The target is the tail terminator from Burkholderiales: MSDPVRVAFESRLAALVPALPTAWENTAYTPNLSVAFQKPALLRAAPENPAMGSAFYRETGVFQVTLCYPLNGGSGAADDRAKLIRGWFPRGSSVTASGVTVTIQRTPTIGPGASDGSFWCVPVSIPYYANILP

The starting binder is an antibody Fv: VH: QVQLVESGGGVVQPGRSLRLSCAASGFTFSYYAFHWVRQAPGKGLEWVAIIYSSKNKKYYADSVKGRFTISRDNSKNTLHLQMNSLRAEDTAIYYCARLTSLADDDGFSLTLDVWGQGTTVTVSS VL: QSVLTQPPSVSEAPRQRVTISCSGSSSNKGYDIGNWYQQFPGKAPKLLIYYGKKRSSGVSDRFSGSKSGTSASLAISGLQSEDEAYYYCAADDQDPLVSVFGGGTKLTVL

Backbone model:
Amino acid sequence: MSDPVRVAFESRLAALVPALPTAWENTAYTPNLSVAFQKPALLRAAPENPAMGSAFYRETGVFQVTLCYPLNGGSGAADDRAKLIRGWFPRGSSVTASGVTVTIQRTPTIGPGASDGSFWCVPVSIPYYANILP
Amino acid sequence: QVQLVESGGGVVQPGRSLRLSCAASGFTFSYYAFHWVRQAPGKGLEWVAIIYSSKNKKYYADSVKGRFTISRDNSKNTLHLQMNSLRAEDTAIYYCARLTSLADDDGFSLTLDVWGQGTTVTVSS
Amino acid sequence: QSVLTQPPSVSEAPRQRVTISCSGSSSNKGYDIGNWYQQFPGKAPKLLIYYGKKRSSGVSDRFSGSKSGTSASLAISGLQSEDEAYYYCAADDQDPLVSVFGGGTKLTVL
């Protein structure tokens, strides 16, 4: 069974319509150079322990969605999609999977666009925490 | 030019089955999620089933769970609703509708931005 | 599933303003009341308002919406006979992420 934090984020992203073709982590994906796609990644940080003897520990990290658009189309399409992703994961909202609630800790950050040689890529970083009962 | 067209409705006896279809045109079908929504005579809109664009996730209203199956064929741009063990209370106009997510810094919503004209299902003895 | 309550009917004279209310019984982070659909008899519903206040493409500025907490309101100014229809509010549930509808309000232009 997949990690609940990953399941929660991937399920939430997959519910966004219209969808982009998605290169899921560690899954084969062949990009089409004329078709935009997205690359989600779950970037975990070290857990936090709020107090000794507490019934839970806190996982933190970033769910990053990198938006990859065909080169030489300007920056507008990727920026518009980045704003849609940012609004889809608003600060203070939560997603739940397998009894684990994942909370969006801060407003997602839209990073600078850059070419990777094949696509114009814009990263969207969604910071989160989840309280885990052992 | 964006269009959804339902078909497959009819008059059937209780306990029988029907399969509804929804043909889509004018947009990239595989990128969208779809609902079936029904409306009983003289009544309001009732949400029946949804199928998402990715991960092929499906959900059903409690009133139809276990009896109805939503499916999609992305190669033919079609959405289907298999309705088994039909009851009189399933009598309704059935619409297919395209889902679109709208979000910005103020919030988000799911909207049904394109609807078909509906197909009528009548379940009677 | 959330329950959305609308008045069954409202009426008002031509050229006047009418307001249709909608109340939800539940409020969860990450979903929102405030979508509105118009339905003429024998026709499919049409999206009017989303985010509680934004008009869909092609919708007259005589239609406006607002929301507060678990309540939403649709206002129609300058009433015309062609506004006579059913109006449905909708909200998004979060688990599963789906749209749910209110019972509908019949608008009569007197």

The site combines two helical stretches of the target, around Arg12 and Ala15 and around Gly87 and Trp88, with the loop from Leu16 to Ala19. Binder residues always carry VH or VL here, and residues without a prefix are the target's. Numbering is sequential along each chain. All structures and binding outcomes are predictions, with no experiment behind them. Each mutant is built on and compared with the reference, meaning the best design so far.

## Mutant 1: VH S101R and VL G30E

With VH S101R and VL G30E, the Fv is expected to be a much weaker binder. VH Ser101, in CDR-H3, lies against Leu16 and Trp88 and hydrogen bonds to the Val17 backbone through both its backbone and its hydroxyl. VL Gly30, in CDR-L1, has no consistent contact. The mutant cannot be placed reliably on the target. Arginine probably overfills the serine's space, although the two replacements are not separated.

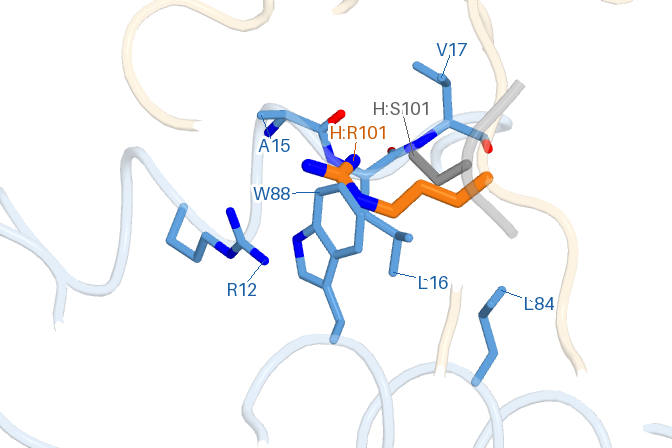
VH S101R overlaid on the reference pose, with the old side chain gray, the new one orange, and target residues including Leu16, Val17 and Trp88 blue. Here and below, any dashes link polar atoms that lie close in one sampled model; the text goes by what most predictions agree on, which may be fewer bonds.

## Mutant 2: VH S101L and VH L102M

The neighbouring replacements VH S101L and VH L102M make binding far less likely, by the model. VH Leu102 only grazes Leu84, so the hydrogen-bonding VH Ser101 has more to lose. Leucine there adds bulk and removes the hydroxyl, which may be why no dependable binding mode emerges.

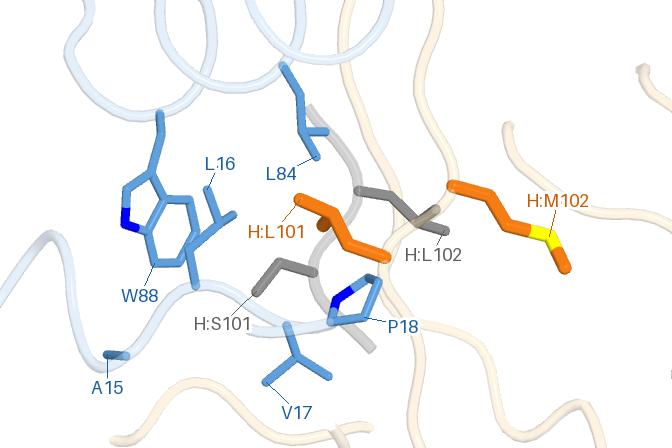
VH S101L and VH L102M with Leu16, Val17, Leu84 and Trp88.

## Mutant 3: VH L99P

VH L99P alone gives a much weaker predicted binder. VH Leu99, at the base of CDR-H3, has only marginal contact with Val17, yet the mutant's placement becomes uncertain. Proline restricts the backbone and lacks an amide hydrogen, so it may distort the loop that presents VH Ser101.

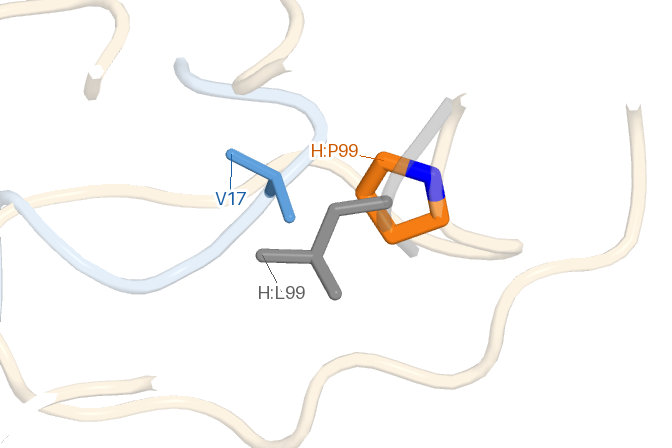
VH L99P near Val17, overlaid on the reference pose.

## Mutant 4: VH S101R and VL K29I

Pairing VH S101R with VL K29I leaves the Fv far less likely to bind in the model. VL Lys29, in CDR-L1, makes no lasting target contact, and again no trustworthy complex forms. The same result with a different partner points toward the arginine disrupting the fit against Val17.

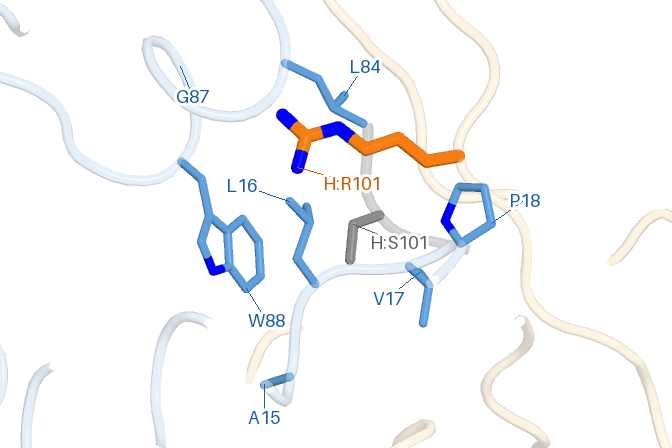
VH S101R with Leu16, Val17, Pro18 and Trp88.

## Mutant 5: VH Y32L and VH A103M

For VH Y32L with VH A103M, the expectation is much weaker binding. In the reference, VH Tyr32 of CDR-H1 rests on Pro18, and VH Ala103 of CDR-H3 on Gly87. Aromatic rings pack well against proline, so losing the ring could matter, as could a poor fit for methionine. The mutant's geometry is too uncertain to decide.

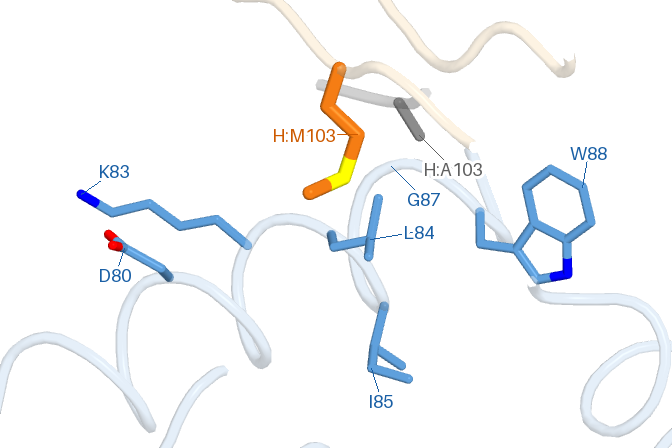
VH A103M overlaid on the reference pose, near Lys83, Leu84, Gly87 and Trp88.

## Mutant 6: VH A33G

VH A33G leaves predicted binding about the same and is not carried forward. Alanine and glycine both just brush Val17, suggesting that this CDR-H1 methyl group contributes little.

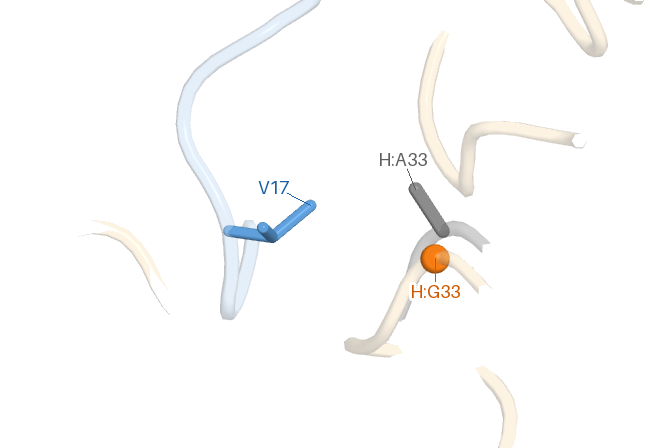
VH A33G beside Val17.

## Mutant 7: VH D105Q

The VH D105Q mutant is about as likely to bind as the reference, by the model, and is set aside. VH Asp105, in CDR-H3, forms a salt bridge with Arg86, whereas glutamine finds no regular partner. The bridge seems dispensable, as ion pairs competing with water often are.

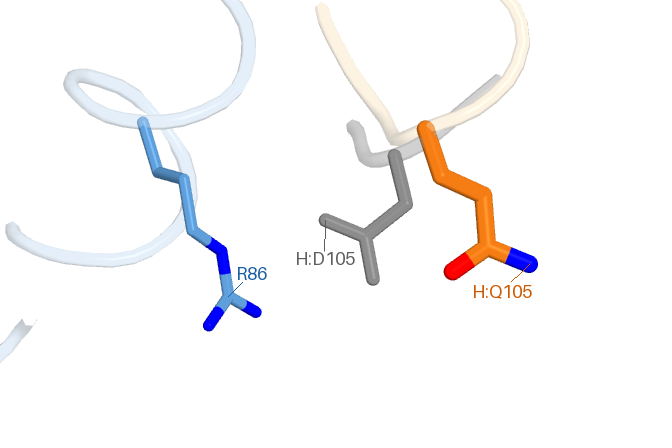
VH D105Q with Arg86.

## Mutant 8: VH D105E

With VH D105E, expected binding is essentially unchanged, so the starting design remains the reference. Glutamate keeps the charge but is one carbon longer, and it does not maintain the bridge to Arg86. Once more, that loss has no evident cost.

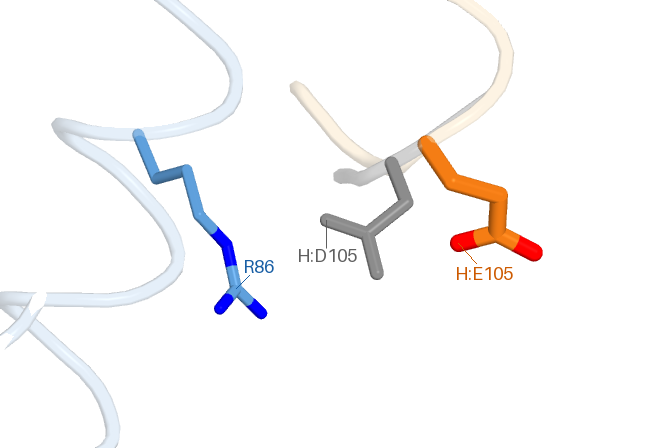
VH D105E with Arg86.

## Mutant 9: VH Y32K and VH F108H

Combining VH Y32K with VH F108H is expected to give a far weaker binder. VH Tyr32 covers Pro18, while VH Phe108, in CDR-H3, sits against Arg12, Trp88 and Pro90. Both replacements are more polar and plausibly suit these packing roles poorly, but without a credible modelled complex neither can be singled out.

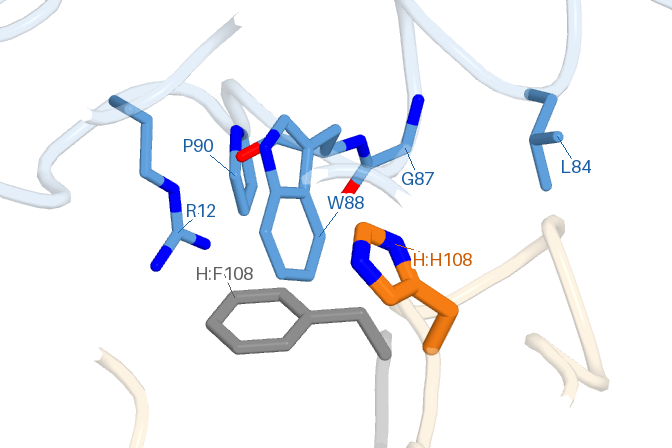
VH F108H with Arg12, Trp88 and Pro90.

## Mutant 10: VH L102R

VH L102R is expected to make a stronger binder, and this mutant becomes the reference. The leucine's faint contact with Leu84 disappears, and arginine establishes no persistent one of its own. Elsewhere, VL Tyr31 now packs against Arg12. The benefit may be indirect, since the local contacts do not explain it.

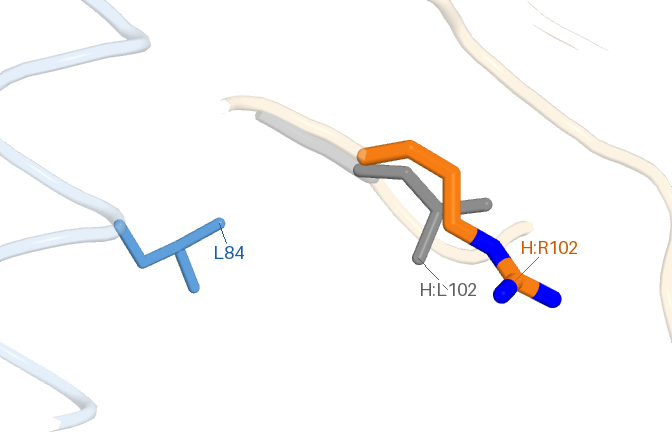
VH L102R near Leu84.

## Mutant 11: VH Y31V and VH A103Y

Adding VH Y31V and VH A103Y makes the Fv far more likely to bind, by the model, and both join VH L102R in the reference. In CDR-H1, VH Val31 keeps the tyrosine's Pro18 contact and backbone hydrogen bond to Ala19, and packs against Ala19 in place of Pro21. Where VH Ala103 touches Gly87 and Trp88, VH Tyr103 spreads over Lys83, Leu84 and Gly87. A helical glycine leaves an open patch that a flat ring can cover.

The binder also shifts. VH Leu99 settles onto Val17, VH Phe108 exchanges Arg12 and Pro90 for Leu16 and Leu84, and VH Ser101 leaves Trp88. Better nonpolar packing is a reasonable explanation, but the credit belongs to the pair.

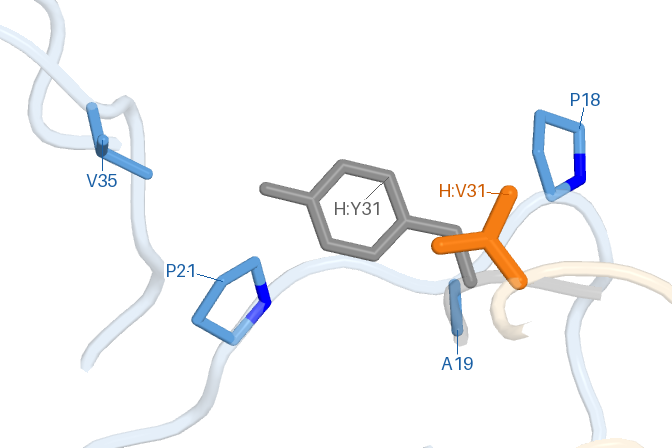
VH Y31V with Pro18, Ala19 and Pro21.

## Mutant 12: VH Y52T

Predicted binding falls sharply with VH Y52T. VH Tyr52, in CDR-H2, lies on Ala15, while threonine makes no stable target contact. The short side chain probably cannot span the distance to such a small residue.

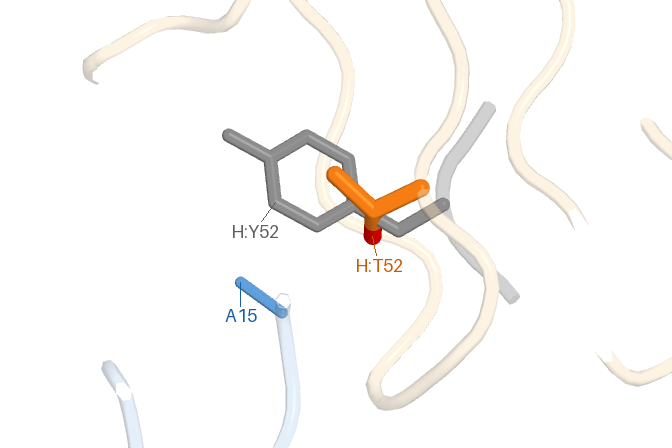
VH Y52T beside Ala15.

## Mutant 13: VH S101R and VL Q94F

The mutant carrying VH S101R and VL Q94F is expected to be a much weaker binder. In this reference, VH Ser101 still makes both hydrogen bonds to Val17. VL Gln94, in CDR-L3, hydrogen bonds to Arg12 and packs against it and Trp88. The mutant has no well-defined placement. Phenylalanine cannot supply that hydrogen bond, though the earlier results suggest the arginine could be damaging enough alone.

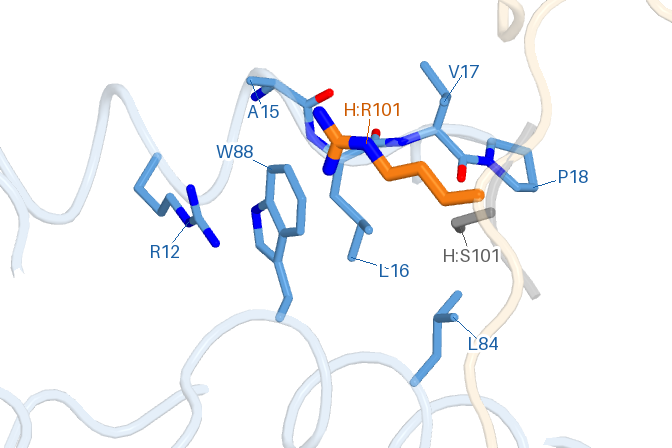
VH S101R overlaid on the reference pose, near Leu16, Val17 and Trp88.

## Mutant 14: VH S54I and VH F108N

Together, VH S54I and VH F108N make binding much less likely in the model. In CDR-H2, VH Ser54 hydrogen bonds to the Ala14 backbone, whereas isoleucine packs against Ala14 and Trp24. VH Asn108 keeps Trp88 and gains hydrogen bonds to Arg12 and the Gly87 backbone, but gives up Leu16 and Leu84. VH Leu99 also loses Val17, and VL Gln94 loses Trp88. The new contacts apparently fail to repay these losses, though each replacement's share is unknown.

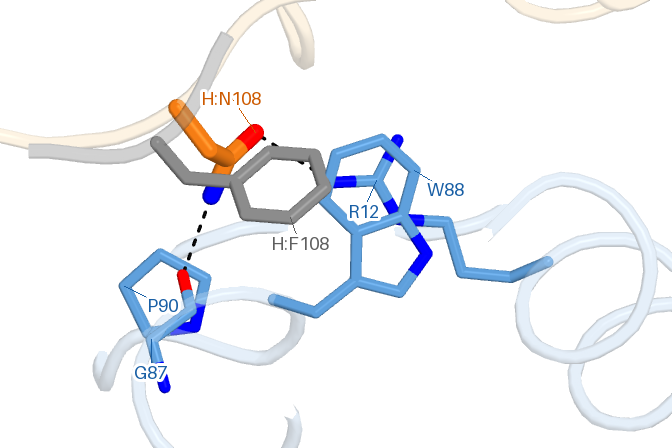
VH F108N with Arg12, Gly87 and Trp88, the reference binder overlaid on the mutant's pose.

## Mutant 15: VL L97P

VL L97P yields a far weaker predicted binder. VL Leu97, in CDR-L3, only skims Ala15 and Trp88. Proline does pack against Trp88, but VL Gln94 stops doing so. That exchange hardly explains so large a drop, and a change in loop shape may contribute.

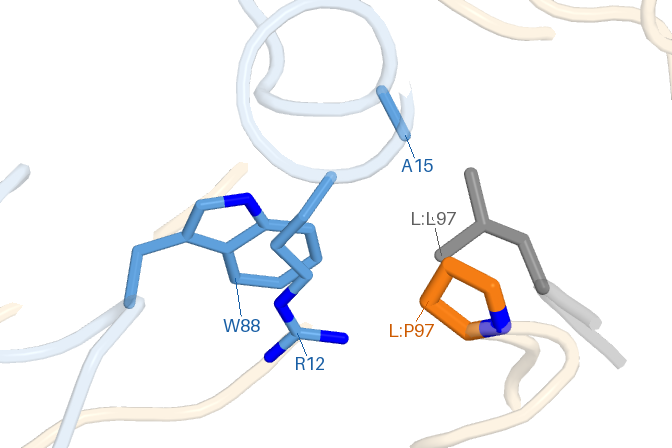
VL L97P with Arg12, Ala15 and Trp88.

## Mutant 16: VH F108Y and VL Q94E

With VH F108Y and VL Q94E, the Fv is less likely to bind, by the model. VH Tyr108 retains Leu84, Gly87 and Trp88 but loses Leu16. VL Glu94 stays on Trp88 and replaces the hydrogen bond to Arg12 with a salt bridge. Partly burying either a hydroxyl or a charge may cost more than that bridge returns.

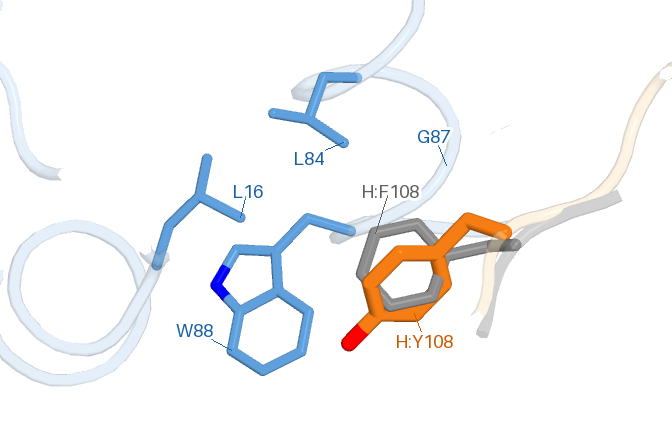
VH F108Y with Leu16, Leu84, Gly87 and Trp88.

## Mutant 17: VH Y32S and VH Y103W

VH Y32S plus VH Y103W is expected to weaken binding greatly. VH Trp103 covers Lys83, Leu84 and Gly87, as the tyrosine does, but VH Ser32 no longer holds Pro18. Although VH Ala33 gains contact with Val17, the uncovered proline is the likelier cause. A penalty from the larger tryptophan cannot be excluded.

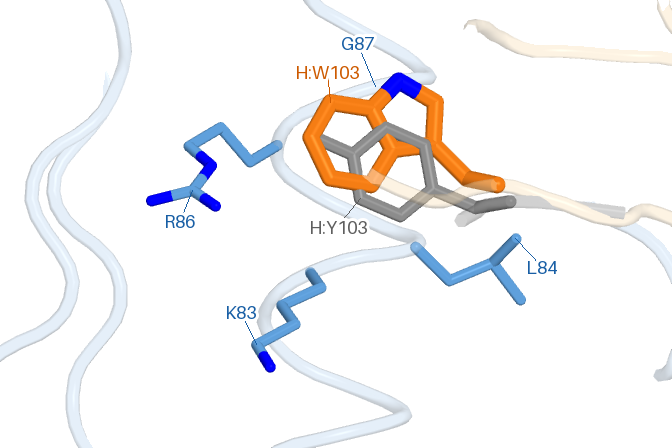
VH Y103W with Lys83, Leu84, Arg86 and Gly87.

## What the predictions favor

The best design overall is mutant 11, which carries VH Y31V, VH L102R and VH A103Y and is expected to be a far stronger binder than the start.

Its sequence is: VH: QVQLVESGGGVVQPGRSLRLSCAASGFTFSVYAFHWVRQAPGKGLEWVAIIYSSKNKKYYADSVKGRFTISRDNSKNTLHLQMNSLRAEDTAIYYCARLTSRYDDDGFSLTLDVWGQGTTVTVSS VL: QSVLTQPPSVSEAPRQRVTISCSGSSSNKGYDIGNWYQQFPGKAPKLLIYYGKKRSSGVSDRFSGSKSGTSASLAISGLQSEDEAYYYCAADDQDPLVSVFGGGTKLTVL

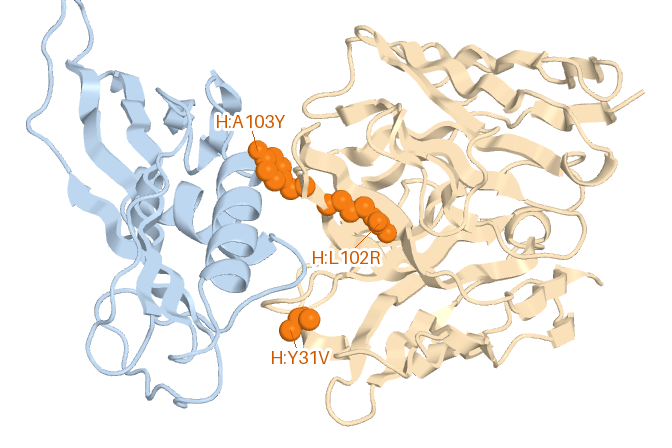
The final complex, with the target pale blue, the binder pale orange, and side chains that differ from the start as orange spheres.

The predictions favor a binder that hydrogen bonds to the target's backbone and covers the nonpolar surface beside it. A small serine at VH 101 pairs with Val17, VH Val31 with Ala19, and VH Ser54 with Ala14. Aromatic rings supply much of the packing: VH Tyr32 on Pro18, VH Tyr52 on Ala15, VH Tyr103 over Lys83, Leu84 and Gly87, and VH Phe108 among Leu16, Leu84, Gly87 and Trp88. VH Leu99 covers Val17, neutral VL Gln94 meets Arg12 and Trp88, and arginine is preferred to leucine at VH 102 despite having no steady partner.

The changes to avoid are proline at VH 99 or VL 97 and shortening VH Tyr52 to threonine, each tested alone. Paired replacements also argue, less directly, against bulk at VH 101, losing the ring at VH 32, and added polarity at VH 108. Salt bridges appear to offer little here, so the predictions favor keeping the packing and the backbone hydrogen bonds first.